An arginine on a helix of the target, a GAF domain-containing protein from Paenibacillus athensensis, marks this site: its long side chain meets a tyrosine, an isoleucine and three acidic residues of the starting design, an 81-residue minibinder. Every effect on binding described here, like every structure, comes from a prediction model rather than from the laboratory.

Target sequence: MSTDRQGGSVMDSFEAQLLGELERLRVETGSDVAAYAAPARRSPLWGWVRVAGEVGRRFVRMAVQPGRGLVGAALRTGRAVVLDRHRDAADLRREDAALLLTERLIAAAAAPVLRDGHAVGLLLLASRRERDYGVDDVRLLTESALRLGETSVAGTM

Starting binder: MTKEFEVKGENYTAKLYVGEYIRVEGYLEKGLALYDAADLDEALEAIKDIVEILVELGNASEEEAKETEEKLKKAAKEFLQ

Predicted structure:
Amino acid sequence: MSTDRQGGSVMDSFEAQLLGELERLRVETGSDVAAYAAPARRSPLWGWVRVAGEVGRRFVRMAVQPGRGLVGAALRTGRAVVLDRHRDAADLRREDAALLLTERLIAAAAAPVLRDGHAVGLLLLASRRERDYGVDDVRLLTESALRLGETSVAGTM
Amino acid sequence: MTKEFEVKGENYTAKLYVGEYIRVEGYLEKGLALYDAADLDEALEAIKDIVEILVELGNASEEEAKETEEKLKKAAKEFLQ
């Protein structure tokens, strides 16, 4: 008799890992929100697939624009990007304002989730309190993005 | 074939697009809120969300938002019936 565990599909494994990574990131970085976005099936835009932390419908249902703001910067560079509250305070009223300020989020960092060199998703950390995402936070974020990329299913279909 | 309708305020533009997809957009002076919708019900919810964001961020007065919401919802019903 085969002893393989008969675990769930790749989607079940990725979903379980995603939930764990988001909650771990949120707790370990002291963030109010940790979220994962990926390409949407019905649109050229991306959408929030999973969110850890409390946010409302206006955040969860807002389309993610892969070419704009913090998300766009992370996807273009292939690296984690931090929204620095000292340097970027005015920029919160610019490209990211609708997403972040609707939930009173004033600090954020994002990292792309890559599979075989292609972005399959995006991790976001955000906080309602003044804080700086530092080197340790970025390392945790990047490590989570790498683990998720190793187990991801390409795109949402 | 696409249909578009917009309402312009002093410090914002709100726009409805209906074509291969349904999209509701709120253009702030320097930013954009954007929602995809699968059907009329979702479009109506997105319109409400957009005008609420415009008020909360100070781009629209409550009176402007009410008028904008009504105009966009009317257009959505006309485009999607």

That arginine is R58. The binder lays its fourth strand along a target loop, where binder L34 pairs backbone to backbone with A63 and binder Y35 lies against R58, R61 and M62. The binder's first helix brings D49, E52, I53 and E56 to R58, and L57 to A97 and L101 on another target helix. Binder R23 and D36 both hydrogen-bond to target S43. Each candidate is built on the incumbent, the best design so far, and compared with it.

The first candidate makes two mutations, G31E and L57V, and the predicted outcome is a decline in binding. The new glutamate gains a salt bridge and a backbone hydrogen bond to target R68, but neighbouring binder L32 lets go of Q65. The shorter valine keeps target L101 and loses A97. Either could be the cost, and the starting design stays.

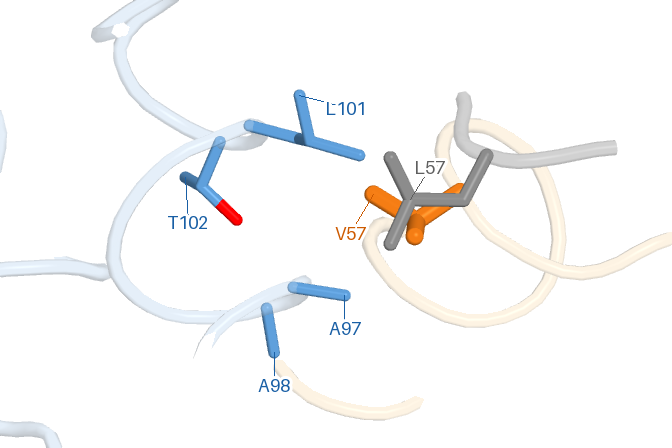
L57V beside target A97, A98, L101 and T102, with the old side chain gray, the new one orange and the target's residues blue. Throughout, dashed lines are the polar contacts of just the one model drawn; the text goes by what most predictions agree on, which may be fewer bonds.

Scoring Y35W suggests much poorer binding, and the binder can no longer be placed reliably on the target. The tyrosine lay against target R58, R61 and M62 and hydrogen-bonded to the R58 backbone. Tryptophan is also aromatic, so its larger double ring is the likely trouble.

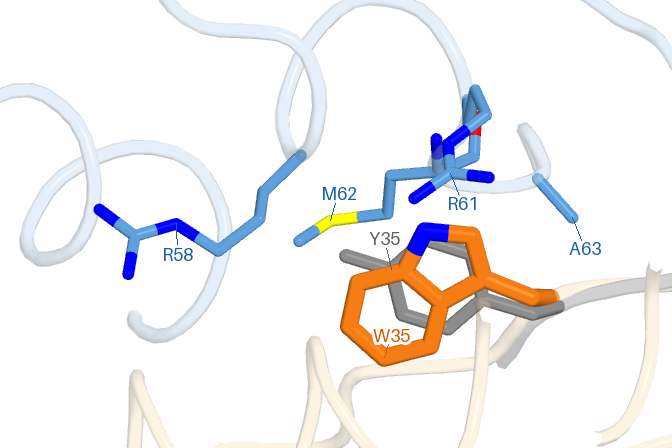
Y35W with target R58, R61, M62 and A63.

The R23I variant shows better predicted binding and becomes the incumbent. The arginine, on the third strand, hydrogen-bonded to target S43 and touched L45; the isoleucine holds no consistent contact. Instead binder Y21 settles against target R42 and S43, and binder D36 against R41. Removing a positive charge may let this edge approach an arginine-bearing loop.

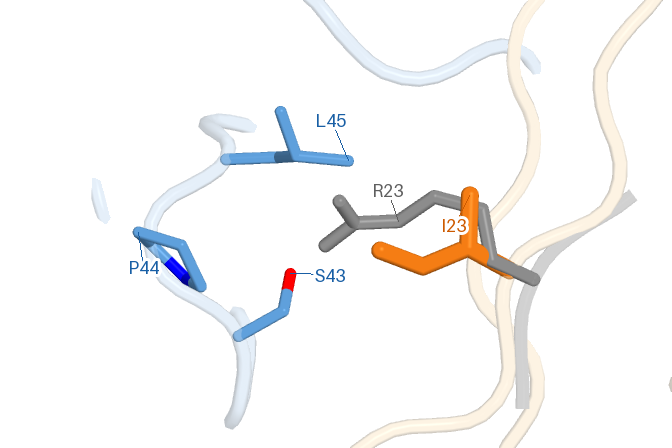
R23I near target S43, P44 and L45.

When L28R, E29Q and Y35R are modelled together, the complex is strongly destabilized, and no dependable docking emerges. Binder L28 and E29 only grazed target A98 and R94, whereas Y35 was central. An arginine beside target R58 and R61 is the natural suspect, though the three mutations are not separated.

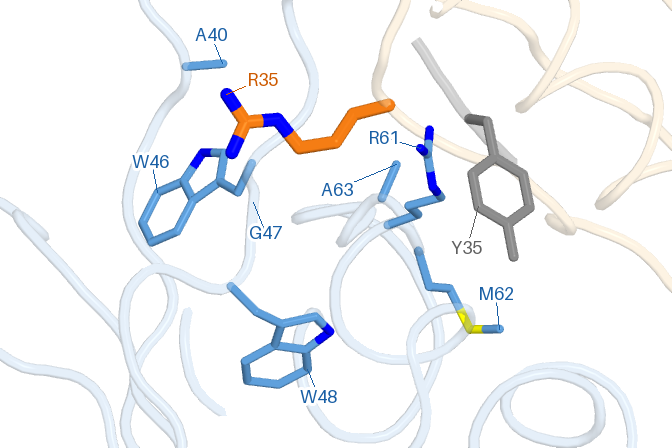
Y35R with target residues including W48, R61, M62 and A63.

Next the binder takes Y12F and L34Y, with essentially no change in predicted binding, so neither is kept. Position 12 stays clear of the target. Tyrosine 34 preserves the backbone pairing with target A63 and the contacts with L45 and Q65, but packs less on A63. Small gains and losses elsewhere appear to cancel.

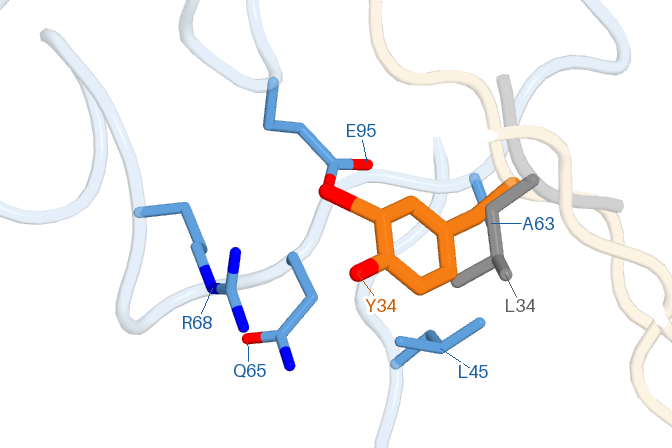
L34Y among target L45, A63, Q65 and R68.

Scoring L28N, D36Y and E45Q points to poorer binding. Binder D36 had a salt bridge to target R41 and a hydrogen bond to S43, and tyrosine trades both for a contact with A40. Asparagine 28 drifts off the target, while glutamine 45 reaches target R57. Losing the aspartate's polar partners is the most plausible cost.

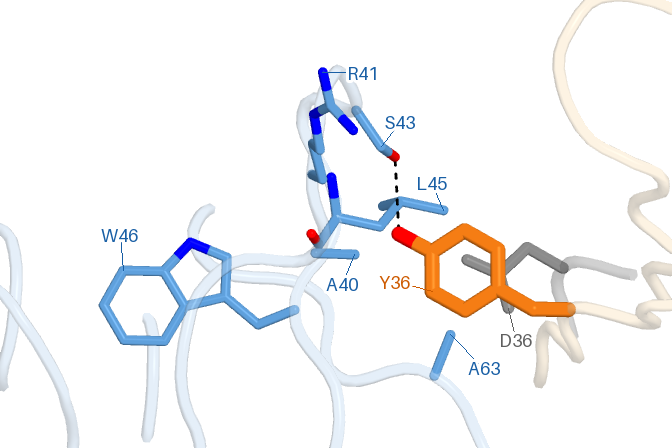
D36Y beside target A40, R41, S43 and L45.

The variant carrying K30D, Y35D and D36I shows far poorer predicted binding, and its position on the target is uncertain. Binder K30 had a salt bridge with target D91, which an aspartate would tend to repel. The ring at 35 and the carboxylate at 36 go too, leaving several possible causes.

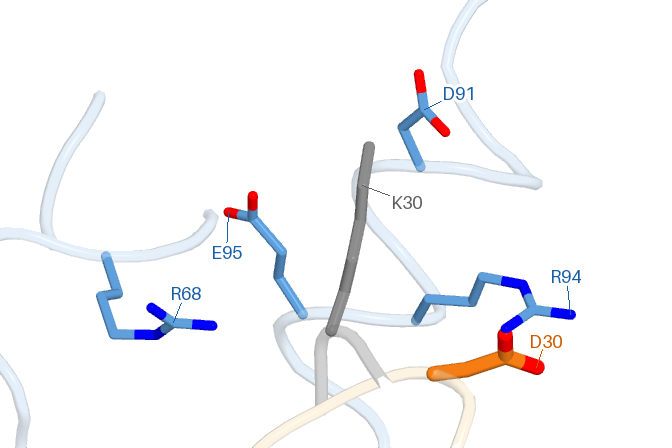
K30D, laid onto the earlier design's pose, near target R68, D91, R94 and E95.

When A37I is modelled, the complex is badly destabilized and has no well-defined arrangement. The contacts don't explain this, since the alanine had no lasting hold on the target. A bulky, branched residue may disturb the binder loop just after the fourth strand.

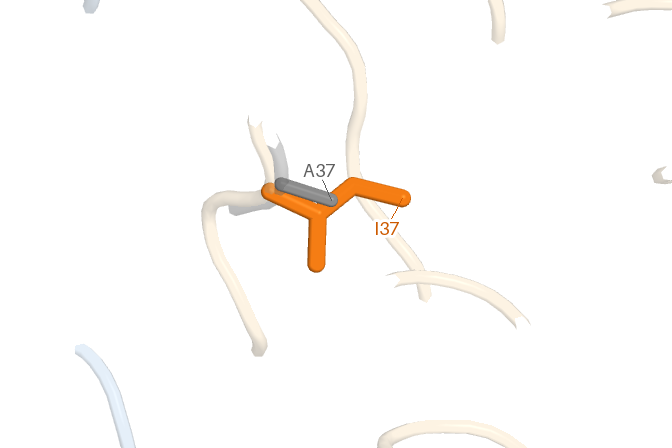
A37I, with no target residue close enough to be drawn.

The binder now receives L32P, L34Y and E45I. The predicted outcome is an improvement, and all three pass into the new incumbent. Proline 32 keeps target R68 and gives up Q65, while tyrosine 34 spans target L45, A63, Q65 and R68 with its backbone pairing intact. Binder position 45, formerly just brushing R57 and R61, now packs against R61, whose aliphatic stem can suit an isoleucine. L34Y made little difference in its earlier pairing, so the gain may need its new companions.

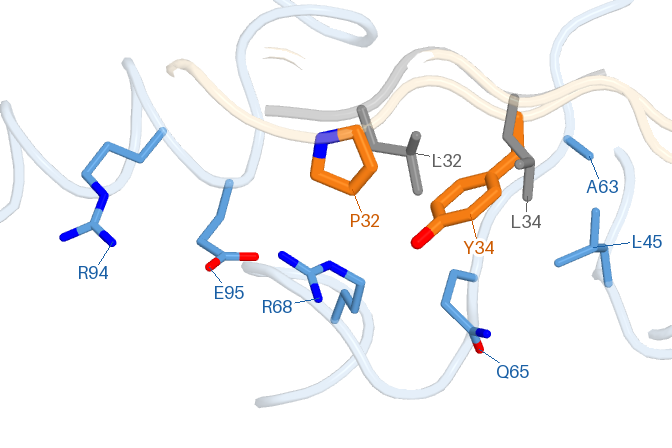
L34Y and L32P with target L45, A63, Q65 and R68.

Scoring E29D suggests about the same binding, and the incumbent stands. Either acid merely skims target R94 from a binder loop. Binder K30 picks up target A97 and binder I53 slips off R58, with no evident net effect.

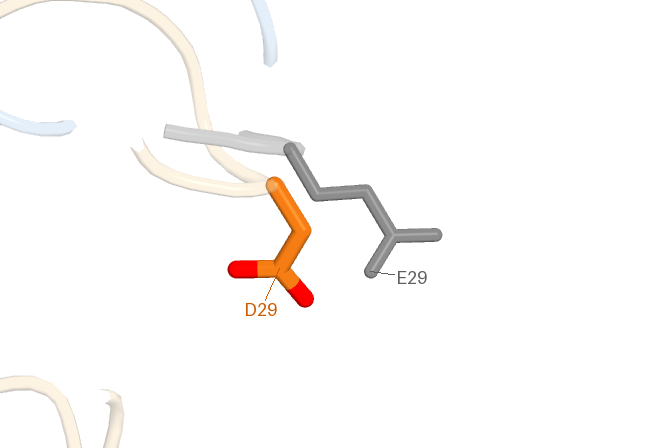
E29D, with no target residue near enough to appear.

The Y34N variant shows weaker predicted binding. Asparagine retains the backbone pairing and still touches target L45 and Q65, but no longer packs on A63 or R68. Binder I45 and D49 also lose target R61. As a lone mutation, it suggests that strand pairing needs the support of a larger side chain covering this loop.

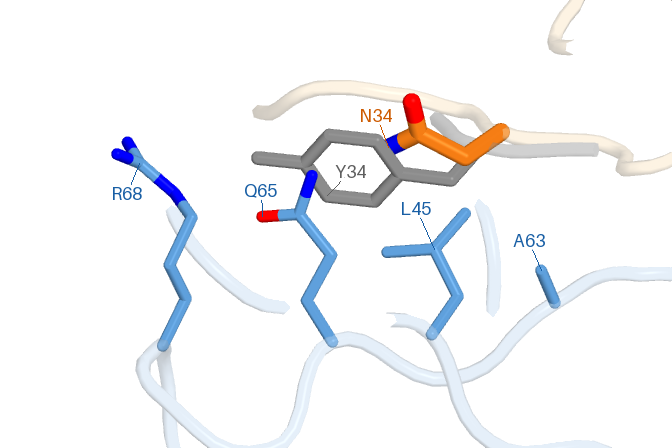
Y34N against target L45, A63, Q65 and R68.

With Y21V, A33V and I53Q modelled together, the complex is greatly destabilized, and no trustworthy binding mode remains. Binder Y21 had rested on target S43 and P44, I53 had spanned R58 and T102, and A33 lay just within reach of A98. Lost packing at 21 or 53, or crowding at 33, could each contribute.

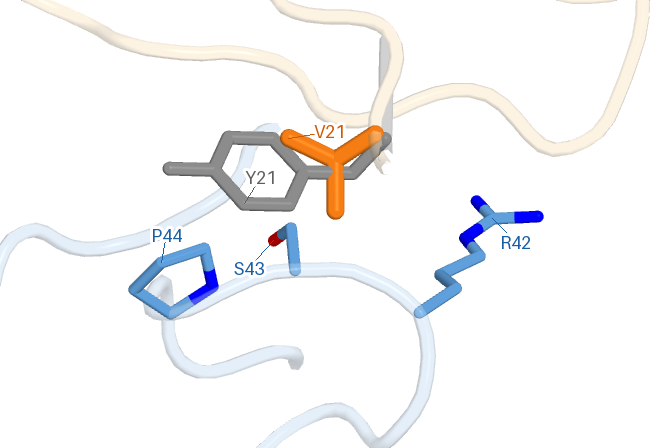
Y21V, superimposed on the earlier design's pose, with target R42, S43 and P44.

Another candidate combines Y21N, Y34K and L57F, and the predicted result is a steep decline. Asparagine 21 keeps target S43 but loses P44. Lysine 34 stops packing on A63 and R68, and brings positive charge toward that arginine. Phenylalanine 57 shifts from target A97 and T102 to A98 and L101. With three contact points altered, the blame cannot be assigned.

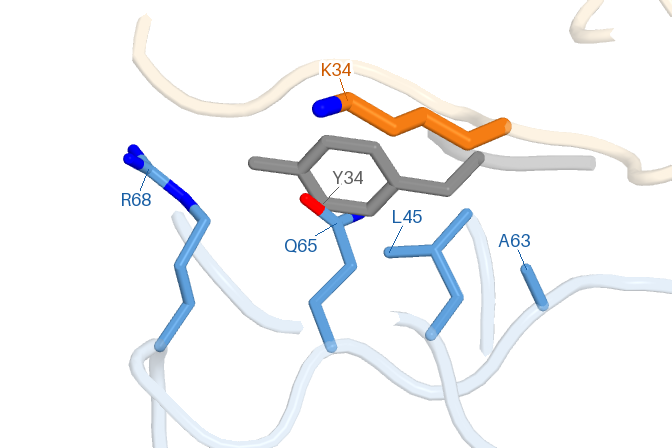
Y34K alongside target L45, A63, Q65 and R68.

Scoring D36R with I53D indicates much poorer binding. Arginine 36 forfeits the salt bridge to target R42 and the hydrogen bond to S43, lying instead on A40, L45 and A63. Aspartate 53 forms a salt bridge with R58 but gives up the isoleucine's packing on R58 and T102. Binder Y35 also loses its hydrogen bond to the R58 backbone.

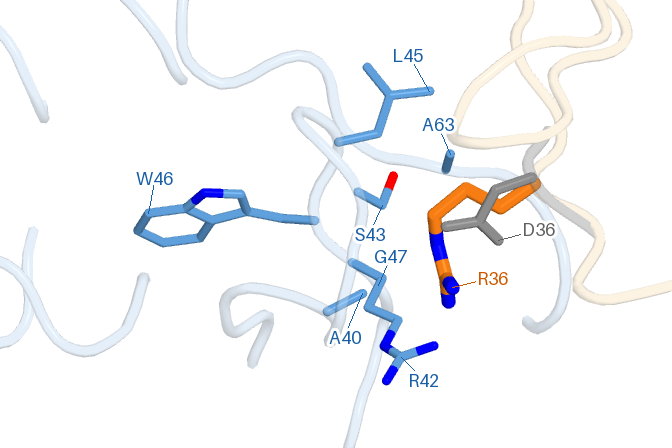
D36R amid target A40, R42, S43, L45 and A63.

The I23S, P32Q and E52Y variant shows reduced predicted binding. Serine 23 loses the contact that isoleucine had by now made with target L45, and glutamine 32 touches R68 as proline did. Tyrosine 52 replaces a salt bridge to R58 with packing. Binder D36 also comes off target S43, so the loss may be spread over several places.

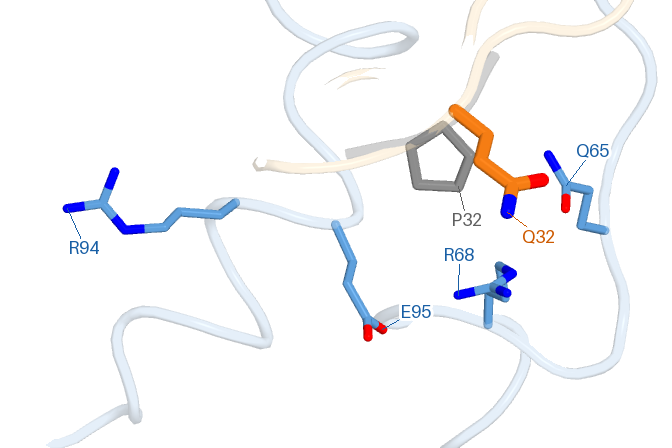
P32Q near target Q65, R68, R94 and E95.

When Y34L and I53D are modelled, the complex is markedly destabilized. Leucine 34 keeps its backbone pairing but does not pack on target A63 or R68. Aspartate 53 again trades packing for a salt bridge with R58, and again binder Y35 loses its hydrogen bond. Leucine served at 34 in earlier incumbents, so suspicion falls on the aspartate, which probably crowds charge among binder D49, E52 and E56.

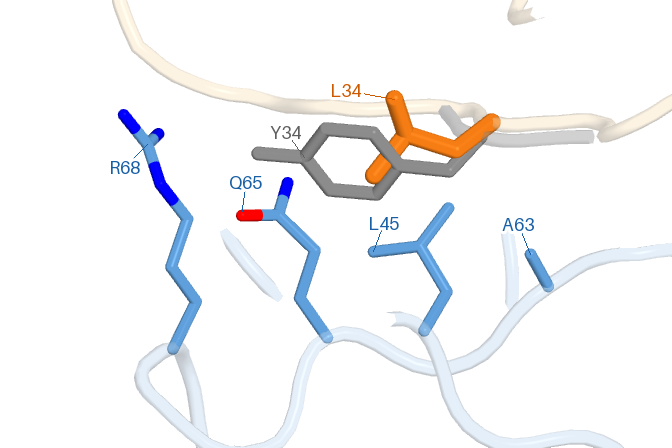
Y34L with target L45, A63, Q65 and R68.

Two mutations follow, Y35F and N59S. Predicted binding improves, and this candidate takes over as incumbent. Phenylalanine cannot make the tyrosine's hydrogen bond to the target R58 backbone, but it packs on R58 as well as R61 and M62, and binder L57 adds target A98. Position 59 stays off the target. The ring seems to matter more than the hydroxyl, although an indirect contribution from the serine cannot be excluded.

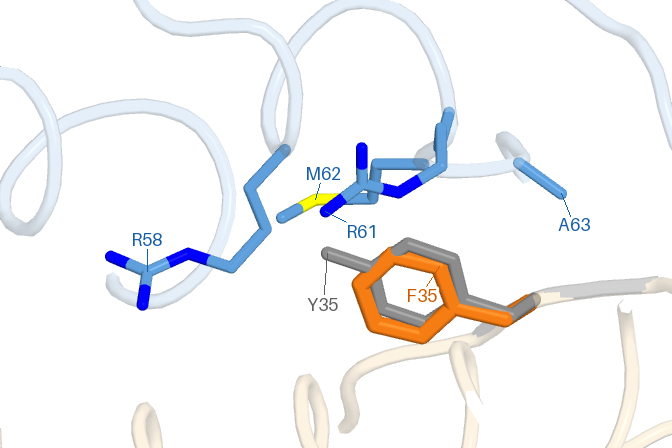
Y35F against target R58, R61, M62 and A63.

Scoring F35E and L57I suggests far poorer binding. Glutamate 35 touches target R61 and M62 but loses R58, and forms no salt bridge despite the arginines around it. Isoleucine 57 reaches only L101, where leucine covered A97, A98 and T102. New salt bridges from binder D49 and E52 to target R57 evidently do not compensate.

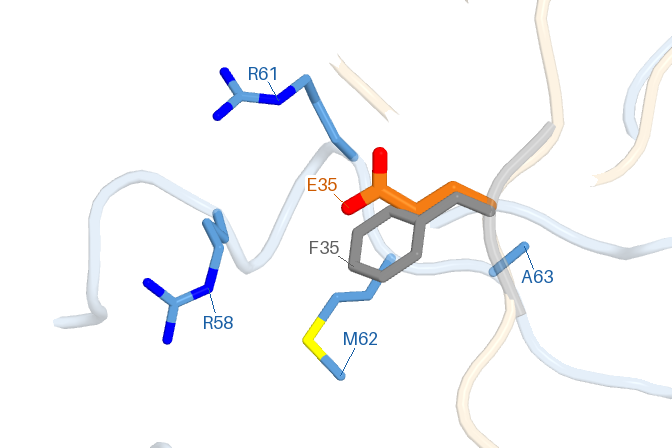
F35E beside target R58, R61, M62 and A63.

The D49Y and L57N variant shows much weaker predicted binding, with no convincing placement on the target. Binder D49 had packed on target R58 and formed a salt bridge with R61, and L57 had covered A97, A98 and T102. The binder's helix thus loses both a charge pair and a hydrophobic contact, and either may be decisive.

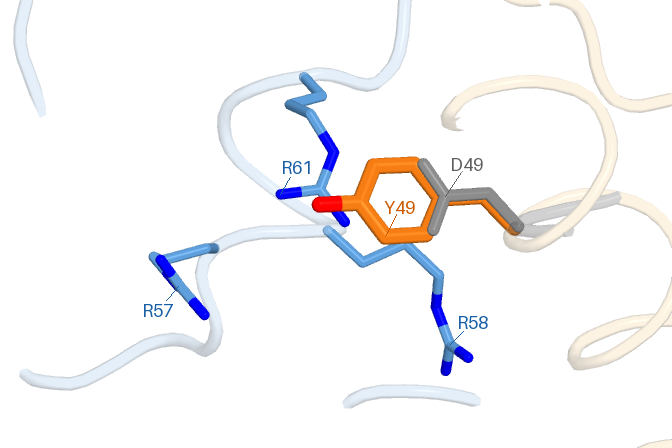
D49Y, overlaid on the earlier design's pose, with target R57, R58 and R61.

The best design overall is therefore the incumbent carrying R23I, L32P, L34Y, Y35F, E45I and N59S. Its predicted binding is far better than that of the start, and its interface is modelled with confidence.

Final binder: MTKEFEVKGENYTAKLYVGEYIIVEGYLEKGPAYFDAADLDEALIAIKDIVEILVELGSASEEEAKETEEKLKKAAKEFLQ

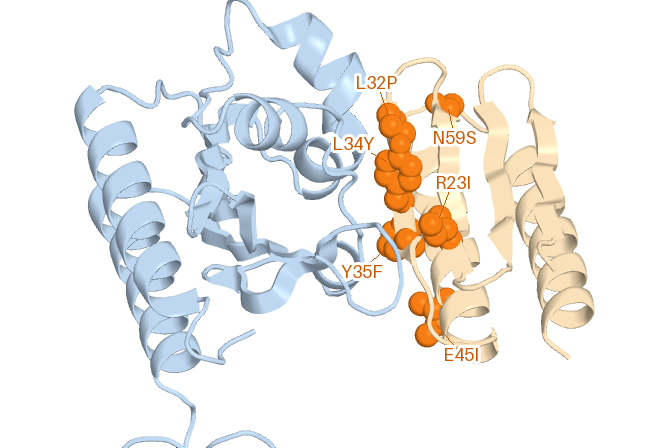
The whole final complex, with the target pale blue, the binder pale orange and the side chains that differ from the start as orange spheres.

The predictions favor a binder that pairs a strand with target A63 and sets two rings on it. Position 34 does well with tyrosine over target L45, A63 and Q65; leucine is workable in some backgrounds, while asparagine is worse. Position 35 wants a single aromatic ring against target R58, R61 and M62, with phenylalanine in the best design. Tryptophan, and every candidate with a charge there, fares very badly.

At the target's R42 to L45 loop, the models favor aspartate at binder 36, tyrosine at 21 and isoleucine over arginine at 23, with the small alanine left at 37. Proline 32 against target R68 and isoleucine 45 against R61 belong to the best design, though neither is tested alone.

Along the binder's helix, the favored pattern keeps D49, E52 and E56 as acidic partners for target R61 and R58, with hydrophobic I53 and L57 reaching the A97 to T102 patch. Every candidate replacing either of those two does worse, though always with other mutations present. Above all, the predictions argue against trading that packing for extra charge: these arginines appear to need nonpolar surface along their stems as much as carboxylates at their tips.